The target is a Halomonas protein containing an antitoxin Xre/MbcA/ParS-like toxin-binding domain.

Target sequence: MSRQRYTEEFKVEAIKQVTERGHPVAEVVDAEAVLDYVVNVFEDADIAREWLHCEVPALSGSRPMDLLGTSRGRQSIREALGKIECGEFS

The starting design is a 94-residue minibinder: SMELLVRRILESLKEGNEKRARRPFAFLLERLGKQSDYRKIKNASPEEAEEILEEVFSDEGVKEALKAVTGGKYSPEDIKEIYKLLYEAIKAAQ

Computed backbone of the complex, before any changes:
Amino acid sequence: MSRQRYTEEFKVEAIKQVTERGHPVAEVVDAEAVLDYVVNVFEDADIAREWLHCEVPALSGSRPMDLLGTSRGRQSIREALGKIECGEFS
Amino acid sequence: SMELLVRRILESLKEGNEKRARRPFAFLLERLGKQSDYRKIKNASPEEAEEILEEVFSDEGVKEALKAVTGGKYSPEDIKEIYKLLYEAIKAAQ
Repeated sequence: MSRQRYTEEFKVEAIKQVTERGHPVAEVVDAEAVLDYVVNVFEDADIAREWLHCEVPALSGSRPMDLLGTSRGRQSIREALGKIECGEFS
Repeated sequence: SMELLVRRILESLKEGNEKRARRPFAFLLERLGKQSDYRKIKNASPEEAEEILEEVFSDEGVKEALKAVTGGKYSPEDIKEIYKLLYEAIKAAQ
């Protein structure tokens, strides 16, 4: 099994939760884009997975994994990642 | 896990990859509820930054992770070098 397949596996599981609710294709595409952004921010799939399942203070203690299903949740994830990427914690 | 975060921080600092060090460190601070310390370190003198980093690394979970990652084989000088490299990595962010 390659590193690329292992790296993609957690994204498949996260996206499955979104697709199982019958969300429009655009919502699924946006969820995948957010997941790609998490990986890009950390440059490490293992760290990205850890963050997705961790209760994050910037998200009021929510797990990013639980926020993928709505546009508002995905925007909150992007804002939290932006703070990590830029080092701008308020 | 805290061990994963500490391992990636140390590996990235050893490689000179400041960006890859900053991100798990920011996450580590979030885990500790000390996310505001990132900006304090960024705005600090080297001496103040060392004091802040000493407090962060005094956390028992962080100390246990550091011991696990290094096998308990590090000197006080090694730790001060880690603080210096983290400070430099944070200062390099614009």

The site combines greasy target residues (F42, I47, W51, I84, F89) with acidic ones (E43, D44, D46, E50). The binder meets it with its first three helices, and each swap alters the binder's best design so far, called the template. All structures and binding effects here come from computation, not laboratory measurement.

Do L5W and E30K help or damage the interface? Binding is predicted to suffer badly. L5 rested on the target's I47, while E30 hydrogen-bonded to its W51 and lay against P57. Lysine cannot accept that bond and tryptophan may be too bulky, but the model finds no reliable placement, and either swap could be responsible.

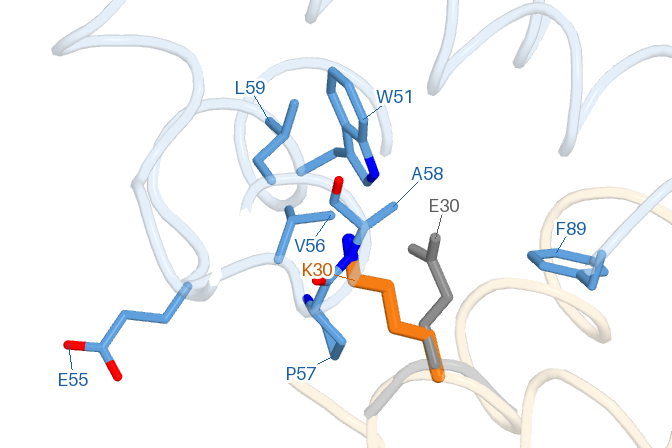
E30K overlaid on the earlier pose near target W51 and P57, with the old side chain gray, the new orange and the target blue. Here and below, any dashes link polar atoms that lie close in one sampled model; some don't hold up in repeat predictions, and the text doesn't count them.

Does A26E push affinity up or down? Down, the model predicts, and the docking becomes uncertain. A26, on helix 2, touched the target's F89, and a charge is probably unwelcome beside that ring.

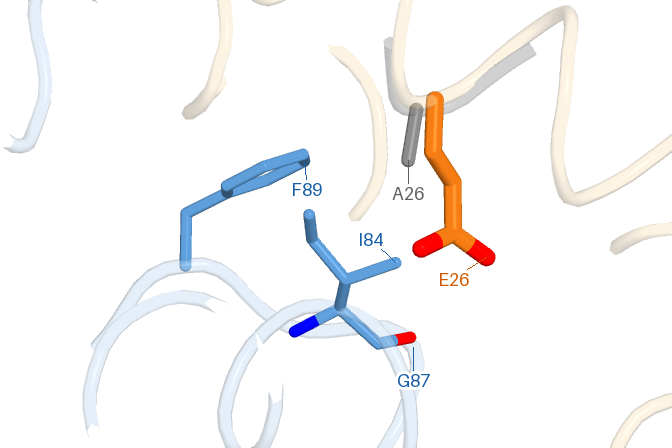
A26E with target I84, G87 and F89.

What verdict would you give R23Q with Y38D? Very unfavourable, with no dependable predicted complex. R23 hydrogen-bonded to the target's backbone at V41 and E85, and Y38 covered its G87 and F89. Shorter side chains plausibly lose both reach and coverage.

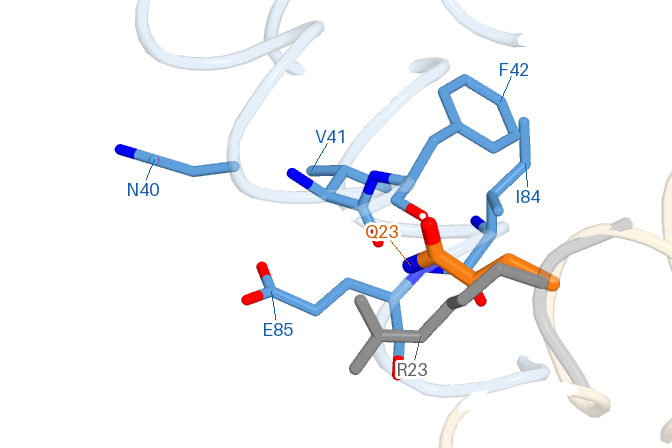
R23Q overlaid on the earlier pose near target V41 and E85.

Is A26M affinity-enhancing, reducing or neutral? About neutral in the prediction. Methionine keeps alanine's contact with the target's F89 and reaches I84 and G87 too, yet the extra packing brings no clear gain. The starting design remains the template.

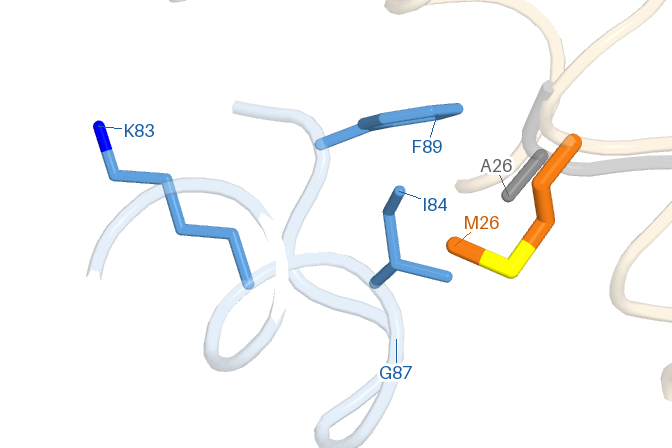
A26M with target I84, G87 and F89.

How would you characterise L5I, N17S and E30A together? Predicted binding suffers greatly, and no arrangement is convincing. Loop residue N17 had no steady contact, and isoleucine keeps position 5 greasy. Alanine cannot make E30's bond to the target's W51, a plausible but unisolated cause.

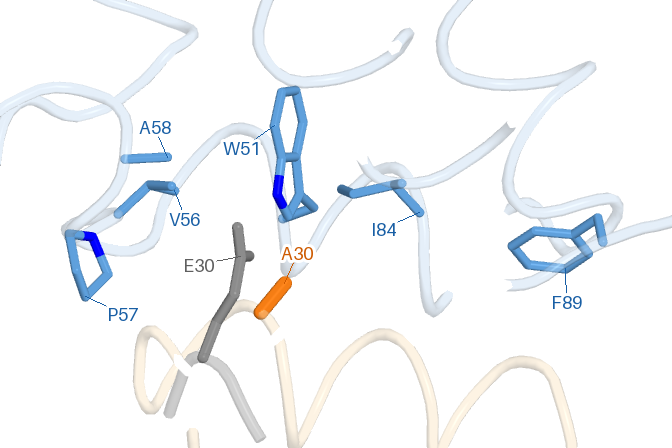
E30A with target W51 and P57.

Is L5M with Q35M a gain or a loss? Seemingly a gain in predicted binding, so both enter the template. M5 extends from the target's I47 to E50 and W51, while M35, on helix 3, offers its F89 a greasier partner than glutamine. The binder's P24 gains contacts as S1 and L4 lose theirs, and neither swap can claim sole credit.

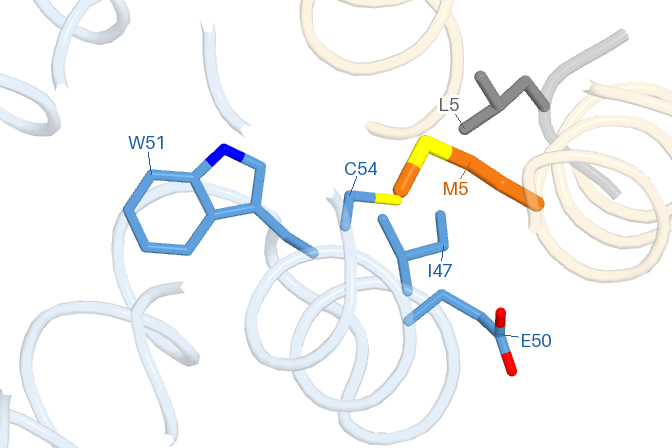
L5M with target I47, E50 and W51.

Does L85N help or damage the interface? Binding likely suffers severely, as the model can no longer place the binder reliably. L85, on helix 6, had no steady target contact, so contacts do not explain this. Asparagine may unsettle the binder's own fold.

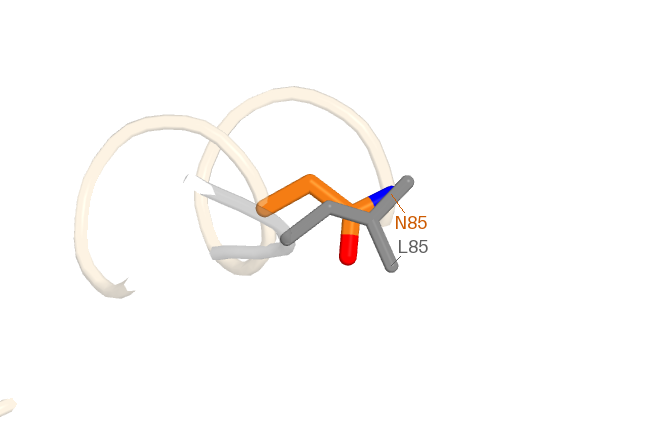
L85N overlaid on the earlier pose, with no target residue close enough to draw.

On this template, does A26M move affinity up or down? Down, by prediction. Alanine touched the target's F89, but methionine leaves the docking in doubt. The swap was neutral earlier, so its effect seems to depend on its surroundings.

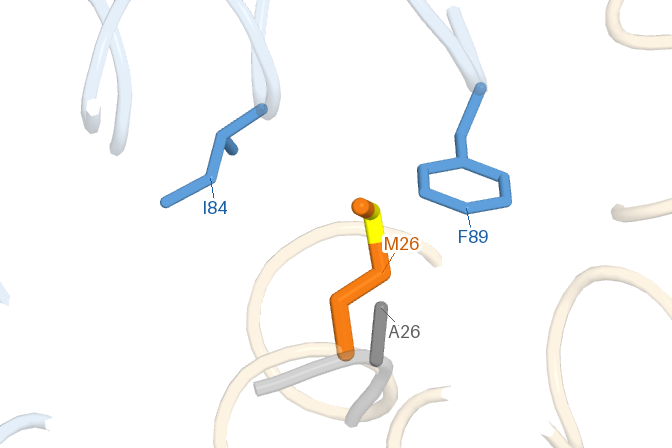
A26M with target I84 and F89.

What is your verdict on M5L, P24F and A26M together? Highly favourable: predicted binding rises sharply, and this becomes the template. F24 keeps proline's contacts with the target's F42 and I47 and adds D44, M26 lies on its I84 and G87, and the restored L5 only grazes I47. The binder shifts, and its S1 and L4 regain contact. An aromatic ring suits that greasy patch, though its contribution is not isolated.

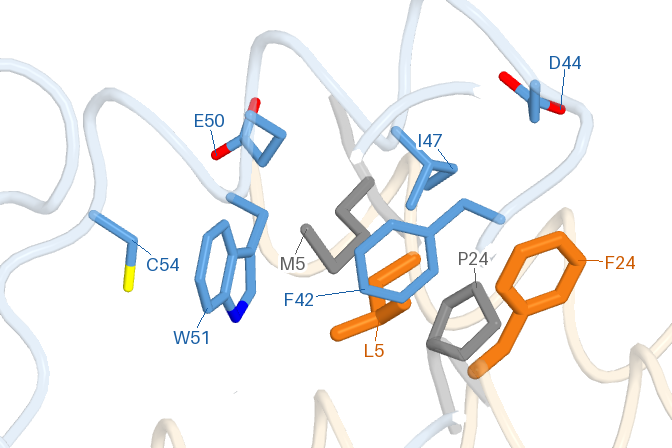
P24F and M5L with target F42, D44, I47 and E50.

Do R20Y, F27V and Y38W enhance or reduce affinity? They are predicted to reduce it greatly, leaving no trustworthy complex. Tyrosine cannot keep R20's salt bridge to the target's D44. Valine is probably too small to replace F27 across its F42, I47, E50, W51 and C54, and tryptophan lacks the hydroxyl with which Y38 likely bonded to its G87 backbone.

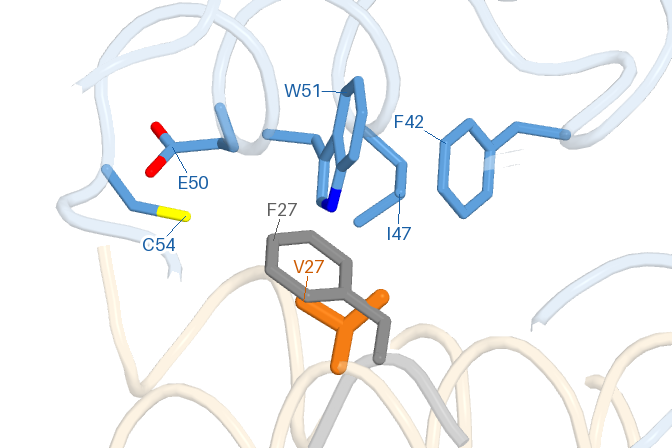
F27V with target F42, I47 and W51.

What effect do G33L, A65L and I82V have? Modelled binding falls steeply, and the placement is unresolved. G33 only brushed the target's P57, and the other two made no steady contact. The cause may be internal, since loop glycines often adopt shapes that leucine resists.

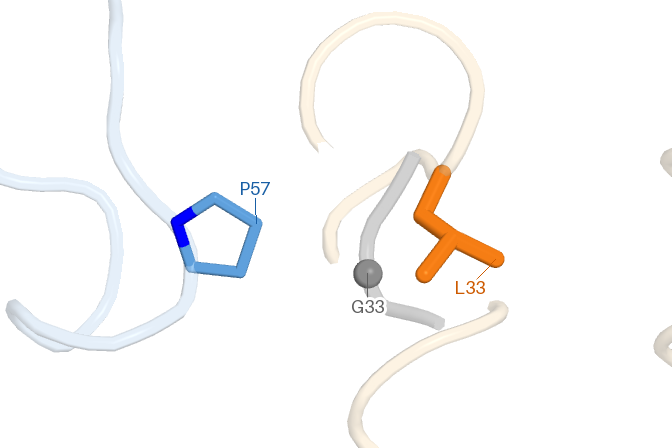
G33L with target P57.

Would you call R39E a gain or a loss? A predicted gain, and it joins the template. Arginine, on helix 3, leaned on the target's F89, whereas glutamate hydrogen-bonds to that residue's backbone and touches S90. The binder's M26 and M35 also pick up F89. A hydrogen-bond acceptor here may help secure the target's tail.

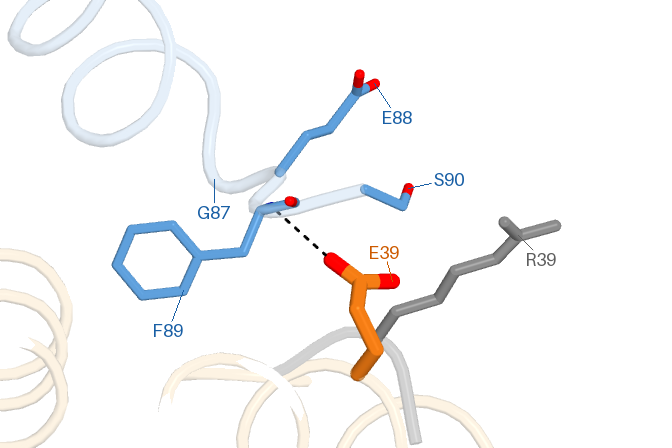
R39E with target F89 and S90.

Do R20K, M26I and E30W help or damage the interface? Binding is expected to suffer heavily. K20 loses the salt bridge to the target's D44, and I26 loses its G87, as does the hydrogen bond from the binder's Y38. W30 spreads over a broad target patch including P57 and I84 but gives up the bond to W51. Wider coverage apparently cannot repay these losses.

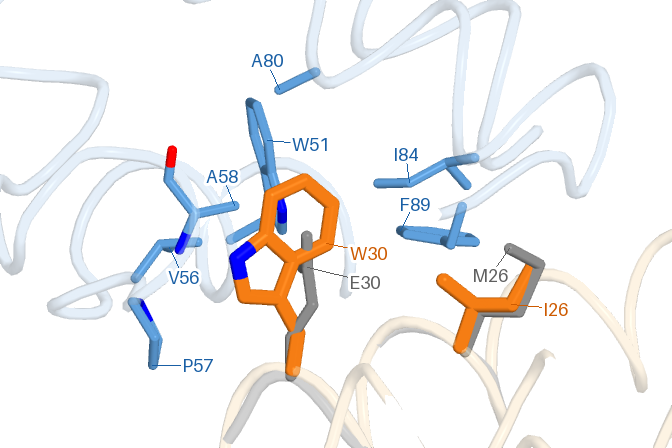
E30W and M26I with target W51, P57, I84 and F89.

Do F24L, M35E and A49G send affinity up or down? Neither, the model suggests, so the template stands. L24 still covers the target's F42 and I47, E35 still meets its P57 and F89, and position 49 stays off the interface. The binder's K19 loses a salt bridge while its K42 gains one, so changes may cancel.

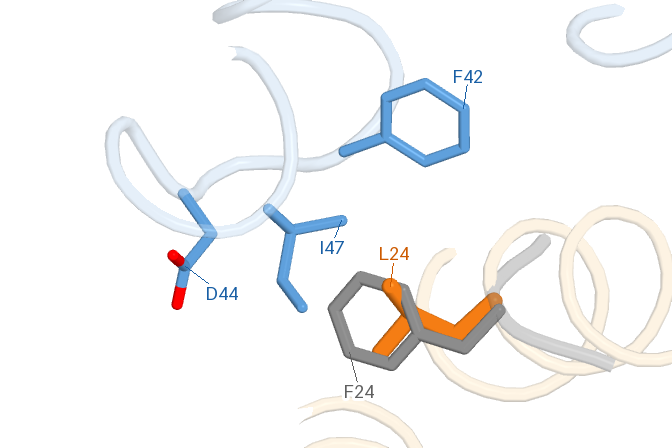
F24L with target F42, D44 and I47.

How would you judge K19E with E30R? Strongly unfavourable in the model, which settles on no credible docking. K19 paired with the target's E43, which glutamate should repel, and arginine cannot accept E30's hydrogen bond from its W51. Either reversal could matter.

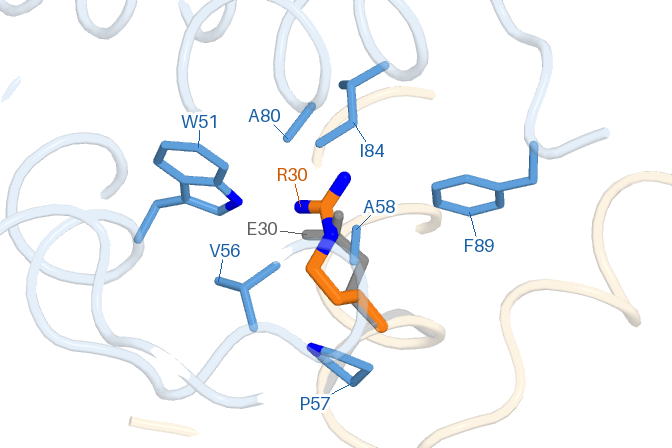
E30R overlaid on the earlier pose near target W51 and F89.

Where would you class S1R with M26S? As affinity-reducing, by prediction. R1 loses the backbone hydrogen bond to the target's E50, and S26 keeps its I84 but not G87 or F89. The binder's R22 and Y38 also lose bonds to the nearby target backbone, hinting that methionine supports its neighbours.

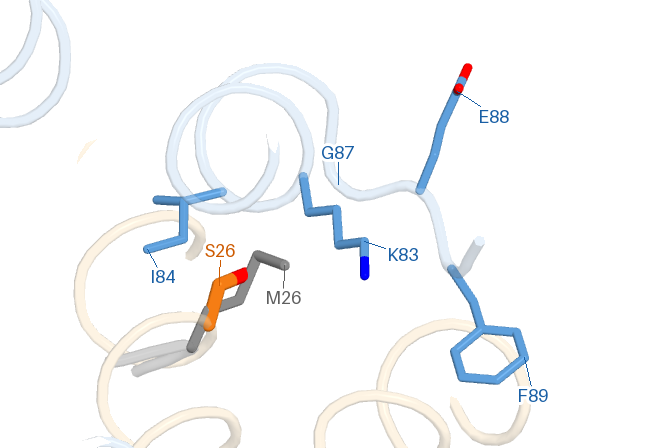
M26S with target I84, G87 and F89.

How would you describe the effect of L4K with R20W? Computed binding is far poorer, and the binder's position is uncertain. Lysine puts a charge where L4 nestled against the target's D46, I47 and E50, which may suit the acids but not the isoleucine. Tryptophan removes R20's pairing with its D44.

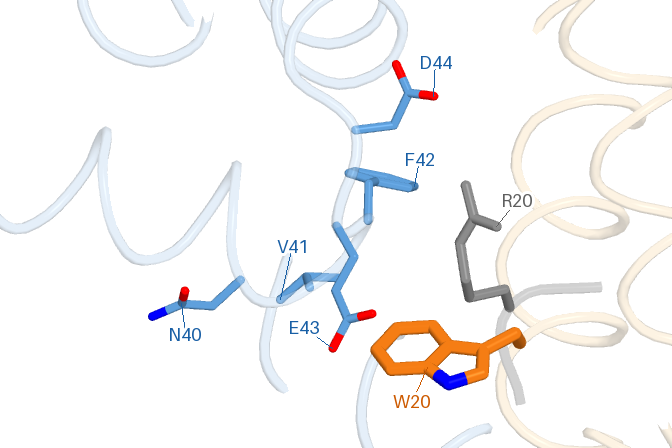
R20W with target E43 and D44.

Are L5F, M26I and F27V a gain or a loss? A large predicted loss, without a reliable complex. L5 scarcely reached the target's I47, but M26 spanned its I84, G87 and F89, and F27 lay between its F42 and W51. Short, branched replacements may fill these spaces poorly.

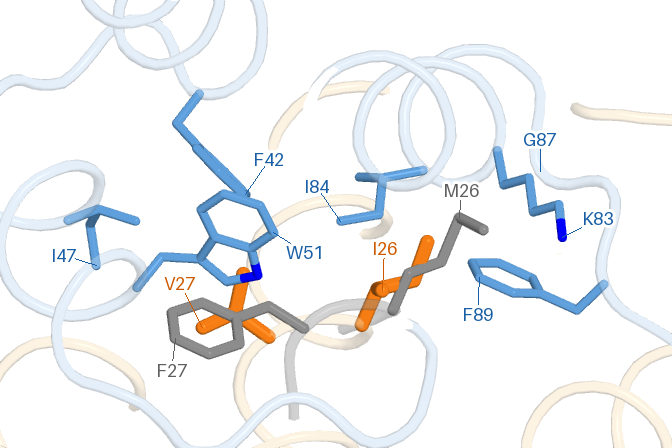
F27V and M26I with target F42, W51, I84 and F89.

Do F27I, M35Y and E39I help or damage the interface? Binding likely suffers greatly, and no placement is persuasive. F27 loses its central ring, tyrosine adds bulk where M35 met the target's P57 and F89, and isoleucine's side chain cannot make E39's bond to its F89 backbone. Blame cannot be divided among them.

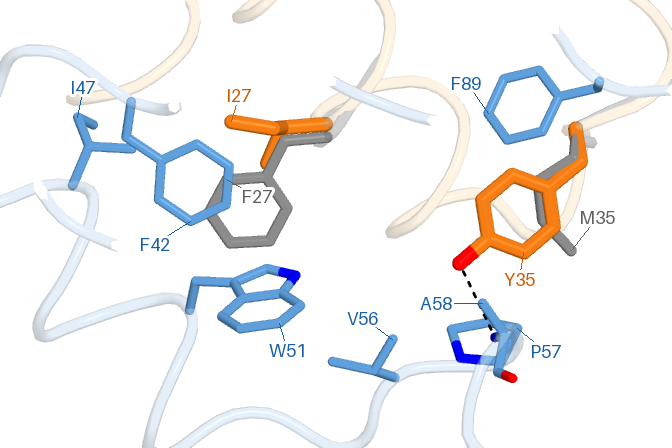
F27I and M35Y with target F42, W51, P57 and F89.

The best design overall carries P24F, A26M, Q35M and R39E. Its modelled interface is confident, and it is predicted to bind far better than the start.

Final sequence: SMELLVRRILESLKEGNEKRARRFFMFLLERLGKMSDYEKIKNASPEEAEEILEEVFSDEGVKEALKAVTGGKYSPEDIKEIYKLLYEAIKAAQ

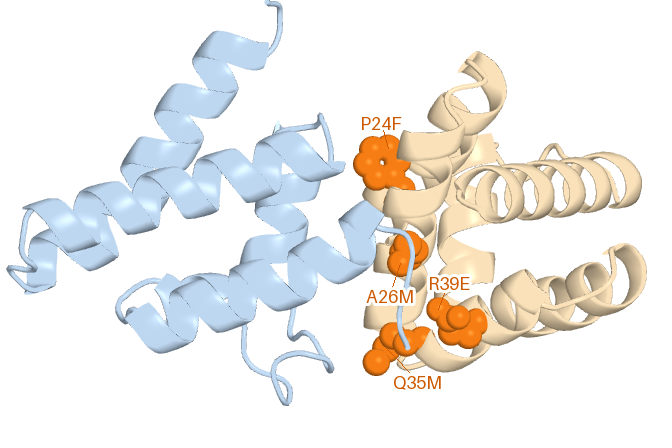
The final complex, target pale blue and binder pale orange, with changed side chains as orange spheres.

The predictions favour a greasy centre: binder F27 and a hydrophobic residue at 24 over the target's F42 and I47, with M26 and Y38 against its I84-to-F89 stretch, though methionine at 26 appears in a gain only alongside other swaps. Around this they favour binder R8, K19, R20 and R31 facing the target's acids, R22 and R23 bonding to its backbone, and glutamates at 30 and 39 bonding to its W51 and the F89 backbone. Binder position 35 appears more tolerant.

They disfavour a charge like glutamate at binder position 26 and a polar swap like L85N, even away from the site. Designs that shrink F27 or replace R20, R23, E30 or Y38 all fare far worse, although those swaps always come with others, so their individual importance remains an inference.